Student: The target is a DUF2564 family protein from Alicyclobacillus, and the site is a mostly helical surface with a few adjoining loop residues. The binder is an antibody Fv, numbered sequentially along each chain.

Target sequence: MPDEPTSMQAQSNLGEAQDSVHKARRAVHQALSNTTETAVLQAENALLKAQNAVSAIADRRMQPAVEEIRNELASVQDQFNQVRFQRPTNG

Starting binder: VH: QVQLVQSGAEVKKPGASVKVSCKASGYTFTSYTINWVRQATGQGLEWMGGMYPGSGSTGYAQKFQGRVTMTTNTAISTAYMELSSLRSEDTAVYYCVRDELVIDSGSFYYLTEPWGQGTLVTVSS VL: QSVLTQPPSASGTPGQRVTISCSGSSSNIGSYVVSWYQQLPGTAPKLLIYSNNNRPSGVPDRFSGSKSGTSASLAIGGLQSEDEADYYCAAPDRSLYYHSVFGGGTRLTVL

A model of the two together, with the target as the first chain:
């Protein structure tokens, strides 16, 4: 049934997006705390994964849960802008 | 409409300092970086440095390290660039520019717009 | 010294196609997308191309960009007198904390 698989897949996509954004926040926080080239690259990769996961749900519905995840991702991107101005070590 | 409006032209003597302002409107000032780029007459664009108003973080090009300071007053959405120990080769148009890092479909890119109208700083003996 | 290398000048006649090259390295063009800026005389630069070949609203489709390896190219088809300007390429650079580096600029003359 298209509706049931779509509904279950939508819940799974939301969960994957949440997990990806949380991983990105931790990676960016790590890069802020100890700015190494490896930490910055890990934060980049985590942000790309989070953006892709959030984009997978972006066109579907305007729901409070989706809006909250987008806001959290925007907050993580704001923190990454701080990393951009820190001089990496181990470079 | 997103705008960056800069302070007016300045004439300075060698050894002085100049502070250029850049007032932003039409967007959330603390959510985007501001960069400063200069252009000497008949020359290309040269990145001087930038900052993130949301945190106050700054980064300066090596060439300007020790001579440039970038600050903001977030209450009035205004960025400042101060260049000290001016020399004749600092004669240039100084631009502020908004910069958004976009992370999209496996790509990082910058939307570097808008640019301020530019501020001519002339250093003459 | 610009980090990205462009020819200092280019020229063409109305209706012709002109290309402007931009050469970089693995730390910039080789890893990241390219932007192009048009600067008309006496004005601030204006974004012309972003993300290698995307045009902002208001930029005619006769402007196009491409990238291969560590080099990029701007093409201007159907050249018009109003295209007489300076053109700059730019890309993020890993060594500048992903801030853009610029080409030295190409002055396009329409004959």
């Amino acid at each position: 049934m298209p509706d049931e698989p779509t509904s279950m897949q939508a819940q799974s996509n939301l969960g994957e997006a949440q997990d990806s954004v949380h991983k990105a926040r931790r990676a960016v926080h790590q890069a802020l705390s100890n700015t190494t080239e490896t930490a910055v690259l890990q934060a980049e990769n985590a942000l790309l994964k989070a953006q892709n996961a959030v984009s997978a749900i972006a066109d579907r519905r305007m729901q409070p849960a989706v809006e909250e995840i987008r806001n959290e991702l925007a907050s993580v991107q704001d923190q990454f802008n701080q990393v951009r101005f820190q001089r990496p070590t181990n470079g | 409409q997103v705008q960056l409006v800069q302070s007016g032209a300045e004439v300075k003597k060698p050894g002085a300092s100049v502070k250029v302002s850049c007032k932003a409107s039409g967007y959330t000032f603390t959510s985007y970086t501001i960069n400063w780029v200069r252009q000497a007459t008949g020359q290309g664009l040269e990145w001087m440095g930038g900052m993130y108003p949301g945190s106050g973080s700054t980064g300066y090009a090596q060439k300007f390290q020790g001579r440039v300071t970038m600050t903001t007053n977030t209450a009035i959405s205004t960025a400042y660039m101060e260049l000290s120990s001016l020399r004749s080769e600092d004669t240039a148009v100084y631009y502020c520019v908004r910069d958004e890092l976009v992370i999209d479909s496996g790509s990082f890119y910058y939307l570097t717009e808008p640019w301020g109208q530019g501020t001519l700083v002339t250093v003459s003996s | 010294q610009s980090v990205l290398t462009q020819p200092p000048s280019a020229s063409g006649t109305p209706g012709q196609r002109v290309t402007i090259s931009c050469s970089g390295s693995s730390s910039n063009i080789g890893s990241y997308v390219v932007s192009w800026y048009q600067q008309l005389p006496g004005t601030a630069p204006k974004l012309l191309i972003y993300s290698n070949n995307n045009r902002p609203s208001g930029v005619p489709d006769r402007f196009s960009g491409s990238k291969s390896g560590t080099s990029a190219s701007l093409a201007i088809g159907g050249l018009q007198s109003e295209d007489e300007a300076d053109y700059y390429c730019a890309a993020p650079d890993r060594s500048l904390y992903y801030h853009s580096v610029f080409g030295g600029g190409t002055r396009l003359t329409v004959l």

Tutor: All structures and outcomes here come from computation rather than measurement. I mark binder residues VH or VL; the others belong to the target. Each mutant is compared with the current lead, initially your starting binder.

Student: Would the VH Y110D mutant outcompete the current lead for the target?

Tutor: Plausibly not; they look evenly matched in the prediction. In CDR-H3, VH Tyr110 rests against target Arg84, whereas aspartate forms a salt bridge with it. Another bridge appears between VL Arg94 and Glu44. The charge pairs may only compensate for the lost ring, and tyrosine stays.

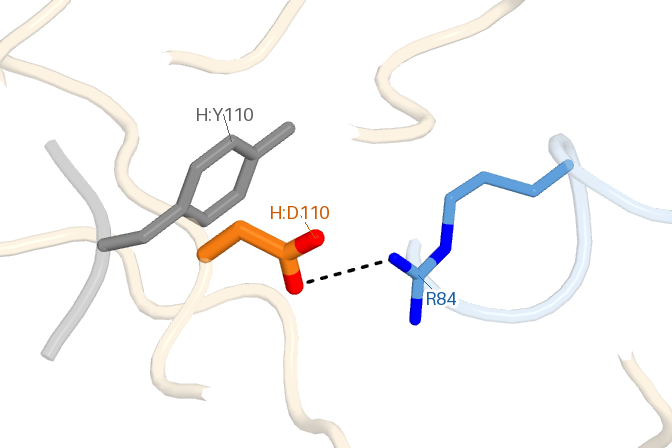
VH Y110D beside target Arg84, with the old side chain gray, the new one orange and the target blue. Only one of the repeated predictions is pictured each time, with dashes for its possible hydrogen bonds; the text counts only contacts that most of the models share.

Student: My colleague thinks VL Y98T binds more poorly than the current lead. Is that true?

Tutor: No, it is predicted to bind more strongly, and it becomes the current lead. In CDR-L3, VL Tyr98 touches Val40; threonine instead meets Phe85 and makes a backbone hydrogen bond with Arg84. Neighboring VL Tyr97 trades Arg87 for Val40 and gains its own backbone bond with Arg84, while VL His99 leaves Phe85. The smaller residue seems to let the loop settle around Arg84.

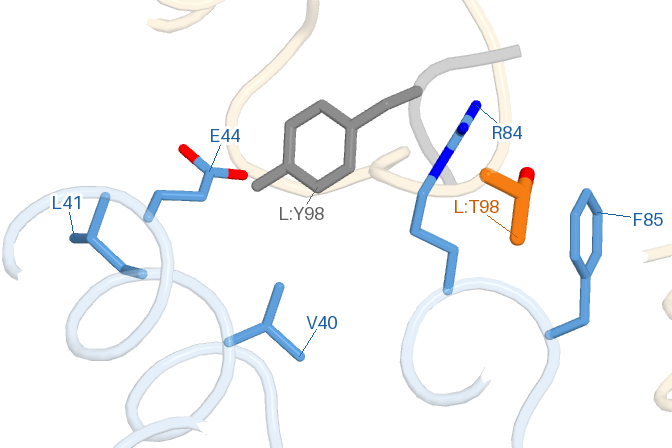
VL Y98T with target Val40, Arg84 and Phe85.

Student: How does predicted affinity change with VH S55L?

Tutor: It holds steady. Serine and leucine at this CDR-H2 position both lie against Gln82. The extra hydrocarbon finds no new partner, and the substitution is not kept.

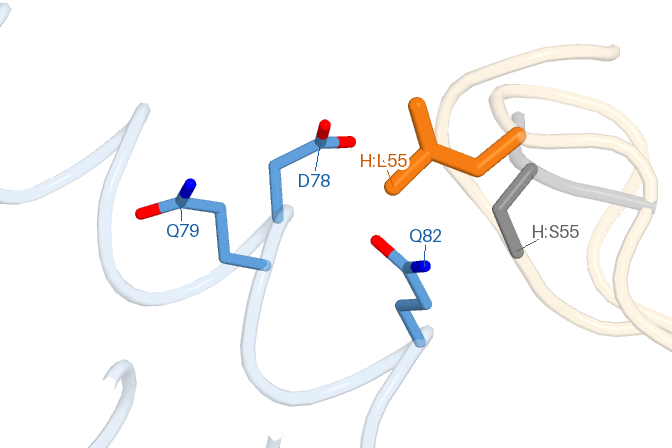
VH S55L near target Asp78, Gln79 and Gln82.

Student: Does VH T33D improve complementarity at the interface?

Tutor: No, predicted binding worsens greatly. VH Thr33, in CDR-H1, sits against Asn81 and Phe85. The mutant cannot be placed reliably on the target, so its contacts are unknown. One possible cost is stripping water from a carboxylate beside a phenyl ring.

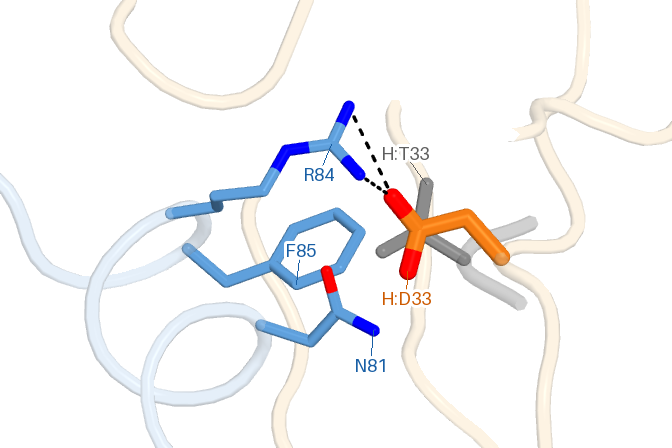
VH T33D with target Asn81, Arg84 and Phe85.

Student: Is VH T33P a weaker or stronger partner for the target?

Tutor: Stronger, the prediction suggests, and it joins VL Y98T in the current lead. Proline keeps threonine's contacts with Asn81 and Phe85, and a hydrogen bond appears between the backbones of VH Thr58 and Phe85. A compact, nonpolar ring suits an aromatic neighbor, and its rigidity may help position the surrounding loops.

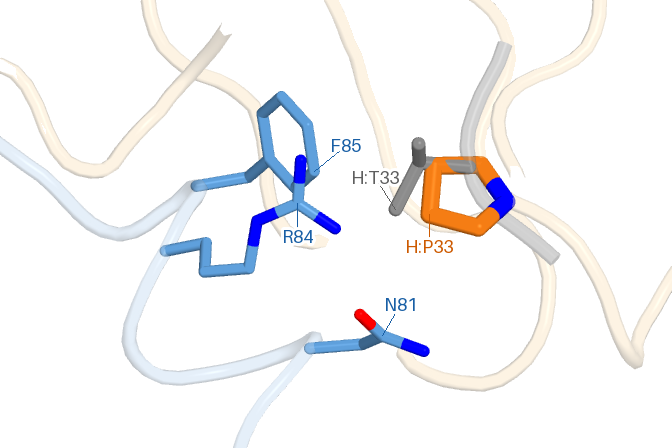
VH T33P with target Asn81, Arg84 and Phe85.

Student: Would VH G50E outcompete the current lead?

Tutor: No, it is expected to lose by a wide margin. VH Gly50 in CDR-H2 only grazes Phe85, and the mutant has no trustworthy bound arrangement. There is probably too little room here for a long, charged side chain.

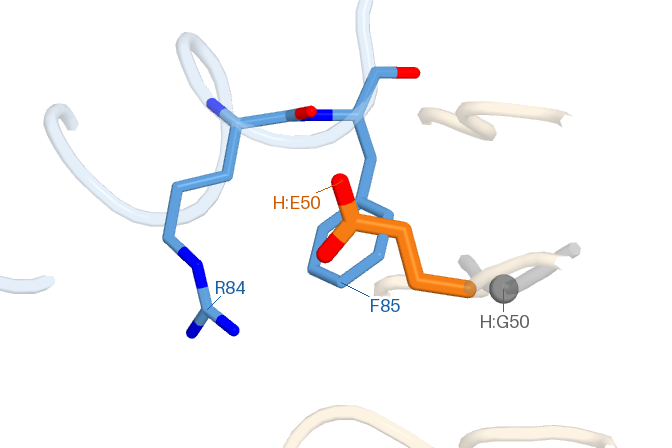
VH G50E laid onto the earlier design's pose, with target Arg84 and Phe85.

Student: For VH P33M, my colleague expects poorer binding than the current lead. What is your opinion?

Tutor: The prediction agrees with your colleague. Methionine retains Asn81 and Phe85 and also reaches Arg84, but the backbone bond from VH Thr58 to Phe85 disappears, and VL Tyr97 exchanges Thr35 for Pro88. Proline's compact shape apparently matters more than extra reach.

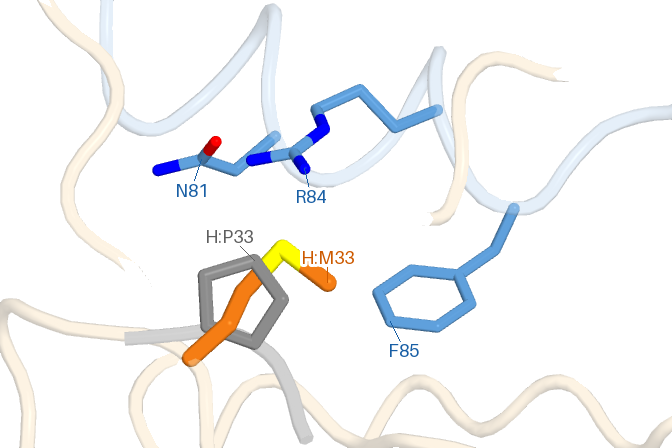
VH P33M with target Asn81, Arg84 and Phe85.

Student: Describe the change in predicted affinity from VH Y52N.

Tutor: It falls. VH Tyr52 in CDR-H2 hydrogen-bonds to Asp78 and lies across Asp78, Asn81 and Gln82. Asparagine only brushes that surface, and a new contact between VH Leu101 and Gln77 does not make up the difference. Although asparagine can donate hydrogen bonds, it seems too short to do so here.

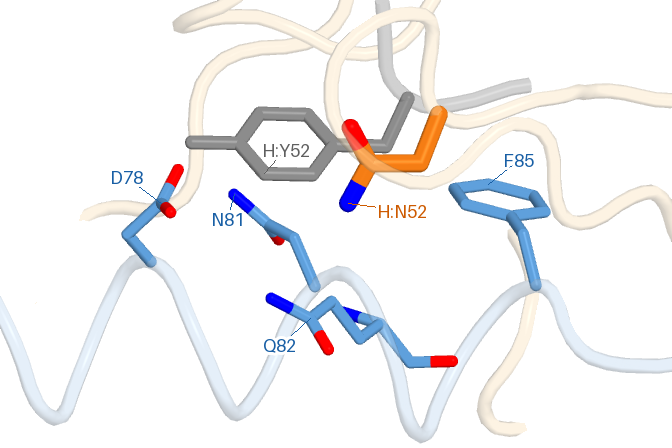
VH Y52N with target Asp78, Asn81, Gln82 and Phe85.

Student: Does VL R94S make a weaker or stronger partner?

Tutor: Apparently neither, as modelled. Both side chains touch Leu41 from CDR-L3, which suggests that arginine's length and charge add little there. The current lead keeps arginine.

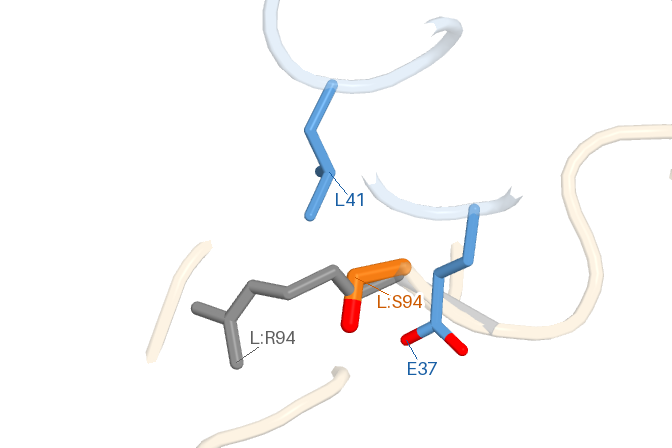
VL R94S near target Glu37 and Leu41.

Student: Would VL Y97D beat the current lead to the target?

Tutor: No, the prediction is that it would lose. VL Tyr97 contacts Thr35, Val40 and Arg84, while aspartate touches only Pro88. The backbone bonds from VL positions 97 and 98 to Arg84 both vanish, and VL Arg94 leaves Leu41. The aromatic ring probably holds much of CDR-L3 in place, so even backbone bonds can depend on a side chain.

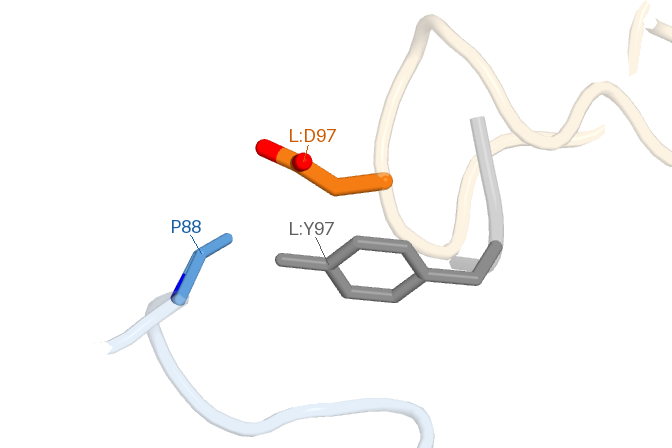
VL Y97D near target Pro88, with the old binder laid onto the new pose.

Student: Is VH Y52H a poorer binder than the current lead, as my colleague thinks?

Tutor: Yes, its computed binding is weaker. Histidine preserves the hydrogen bond to Asp78 and the contacts with Asn81 and Gln82, but no longer packs against Asp78. Elsewhere, VL Tyr32 gains packing against Glu44 and VL Tyr97 loses Thr35. Taken with asparagine, this suggests that tyrosine's broad ring matters beyond its hydrogen bond.

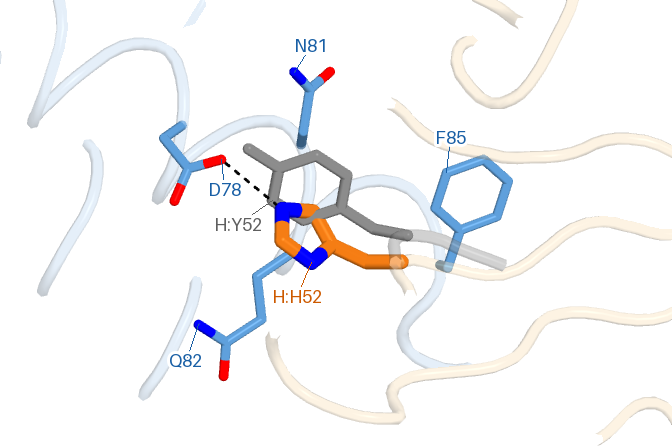
VH Y52H with target Asp78, Asn81, Gln82 and Phe85.

Student: What happens to predicted affinity with VH L101Y?

Tutor: It falls sharply. VH Leu101 in CDR-H3 lightly skirts Gln77, Phe80, Asn81 and Arg84. Tyrosine presses against Phe80, but VH Tyr52 loses both its bond and its packing with Asp78, and VH Phe108 loses Leu48. The larger ring may wedge its neighbors off the target; light contact need not mean spare room.

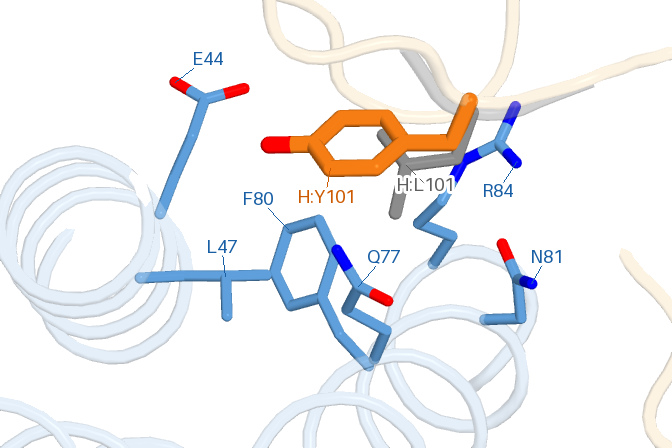
VH L101Y among target Gln77, Phe80, Asn81 and Arg84.

Student: Does VH D99N improve the match with the target?

Tutor: No, modelled binding worsens. VH Asp99 in CDR-H3 forms a salt bridge with Arg84, which asparagine reduces to a hydrogen bond. VH Leu101 gains contact with Phe80 without rescuing the mutant. Since the two side chains are nearly the same size, the negative charge is the likely advantage.

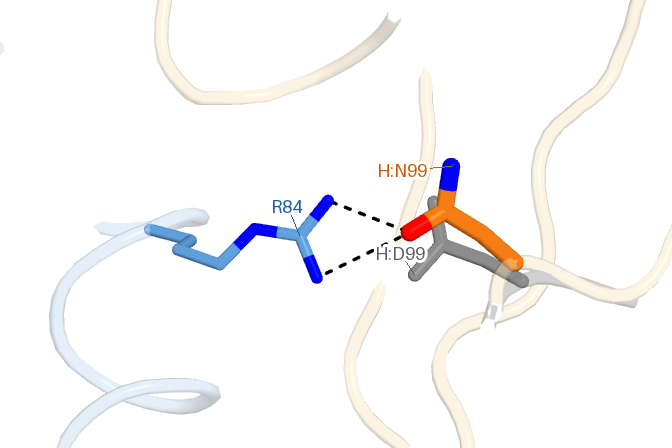
VH D99N beside target Arg84.

Student: Is the VH I103Y mutant a weaker or stronger partner?

Tutor: Weaker, it appears from the prediction. VH Ile103 in CDR-H3 nestles among Leu47, Leu48, Gln51 and Gln77, and tyrosine loses Leu47. Meanwhile, VH Tyr110 replaces VL Tyr32 in hydrogen bonding to Glu44, and VL Tyr97 trades Thr35 for Glu37. A branched aliphatic group seems to fit the leucine pair better than a long, flat ring.

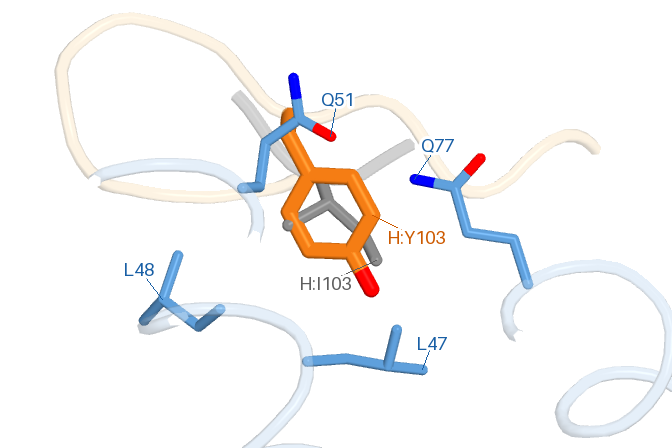
VH I103Y with target Leu47, Leu48, Gln51 and Gln77.

Student: Would VH G106N outcompete the current lead?

Tutor: Plausibly not; their predicted binding is comparable. This CDR-H3 glycine skims Leu48 and Asn52, and asparagine skims only Leu48. VH Ser105 gains a backbone hydrogen bond with Asn52, but the contacts do not explain why that brings no benefit. Glycine stays.

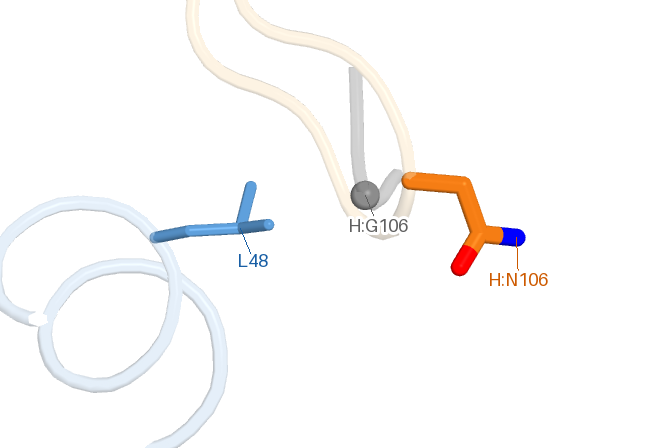
VH G106N beside target Leu48.

Student: And would VH G59L win in competition with the current lead?

Tutor: Yes, it is predicted to, and it becomes the current lead. VH Gly59 in CDR-H2 hardly reaches Phe85, whereas leucine rests against both Phe85 and Arg87. VL Thr98 adds a hydrogen bond to the backbone of Arg84, though VL Tyr97 loses Thr35. Leucine likely fills open space and shields more of the phenyl ring from water.

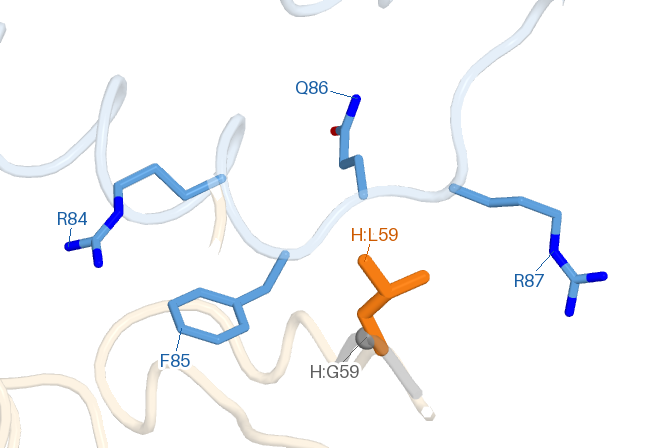
VH G59L with target Arg84, Phe85, Gln86 and Arg87.

Student: My colleague suspects VH I103R binds more poorly than the current lead. Do you agree?

Tutor: Yes, its predicted binding is far poorer. Isoleucine's close fit gives way to glancing contacts with target Gln51, Ser55 and Gln77, leaving both leucines. VH Phe108 shifts from Phe80 to Gln51, and VL Tyr97 stops packing against Arg84. Like tyrosine, arginine may be too large, and its charge is an additional mismatch for a greasy patch.

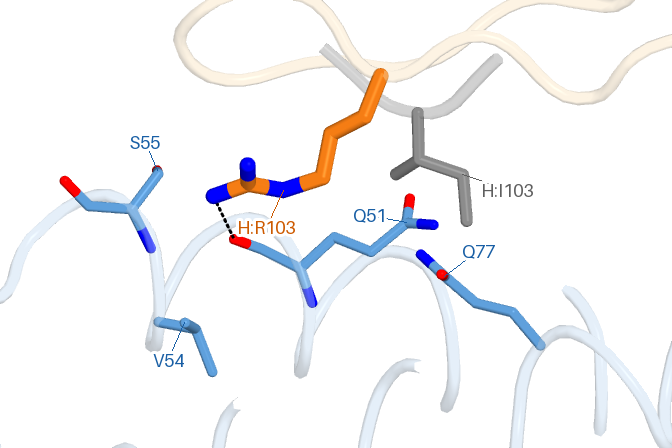
VH I103R near target Gln51, Val54, Ser55 and Gln77, with the old binder laid onto the new pose.

Student: Describe the effect of VH F108K on predicted affinity.

Tutor: It falls. VH Phe108 in CDR-H3 spans Glu44, Leu48 and Phe80. Lysine keeps only Glu44, forming a salt bridge with it. VL Tyr32 loses its bond to Glu44 and VH Tyr52 lets go of Asp78, although VH Leu101 gains Phe80 and VH Gly106 makes a backbone bond with Asn52. The charge pair apparently cannot repay the lost packing and hydrogen bonds.

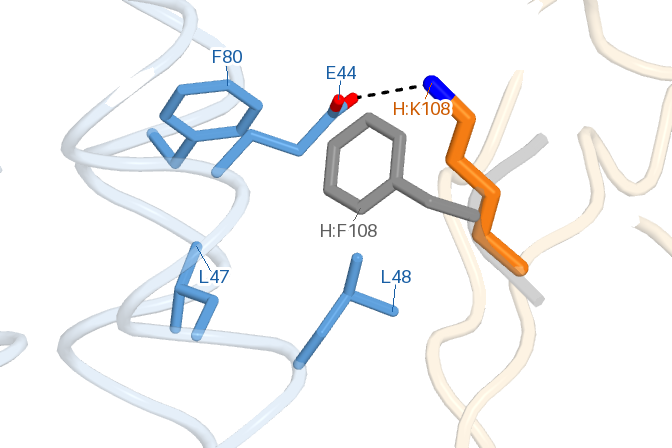
VH F108K with target Glu44, Leu47, Leu48 and Phe80.

Student: Which design comes out best overall?

Tutor: The one carrying VH T33P/G59L and VL Y98T. It is predicted to bind far better than the starting design, and its interface is modelled with confidence.

Final binder: VH: QVQLVQSGAEVKKPGASVKVSCKASGYTFTSYPINWVRQATGQGLEWMGGMYPGSGSTLYAQKFQGRVTMTTNTAISTAYMELSSLRSEDTAVYYCVRDELVIDSGSFYYLTEPWGQGTLVTVSS VL: QSVLTQPPSASGTPGQRVTISCSGSSSNIGSYVVSWYQQLPGTAPKLLIYSNNNRPSGVPDRFSGSKSGTSASLAIGGLQSEDEADYYCAAPDRSLYTHSVFGGGTRLTVL

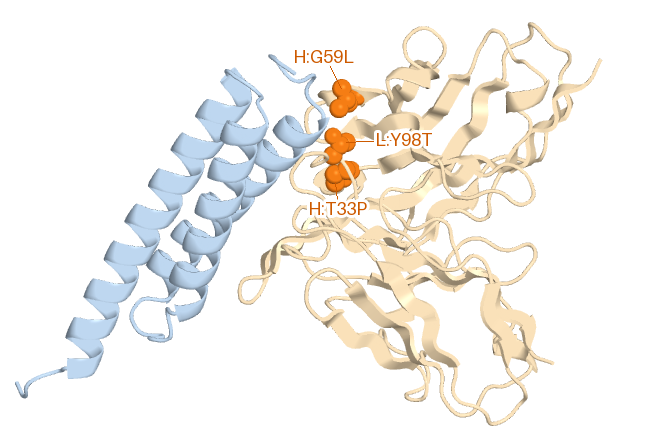
The whole final complex, with the target pale blue, the binder pale orange and the side chains of VH T33P/G59L and VL Y98T as orange spheres.

Student: What does this target want from a binder?

Tutor: The predictions favor a close fit around target Arg84 and Phe85, where all the retained substitutions act. Phe85 is best surrounded by uncharged side chains sized to their space: compact VH Pro33, aliphatic VH Leu59 and small VL Thr98, with glycine left at VH 50. Arg84 favors a negative charge at VH 99 and backbone hydrogen bonds with CDR-L3, apparently supported by the ring of VL Tyr97.

Farther out, they favor tyrosine at VH 52 for Asp78, Asn81 and Gln82, a branched aliphatic residue at VH 103 for Leu47 and Leu48, and an aromatic ring at VH 108 for Leu48 and Phe80. VH 55, 106 and 110 and VL 94 tolerate the substitutions tried, without gain.

They disfavor adding charge beside the nonpolar patches, at VH 33, 50, 103 or 108, and adding bulk at VH 33, 101 or 103. They also disfavor shrinking VH Tyr52 or VL Tyr97 and neutralizing VH Asp99. A new contact tends to help only when the main contacts around it survive.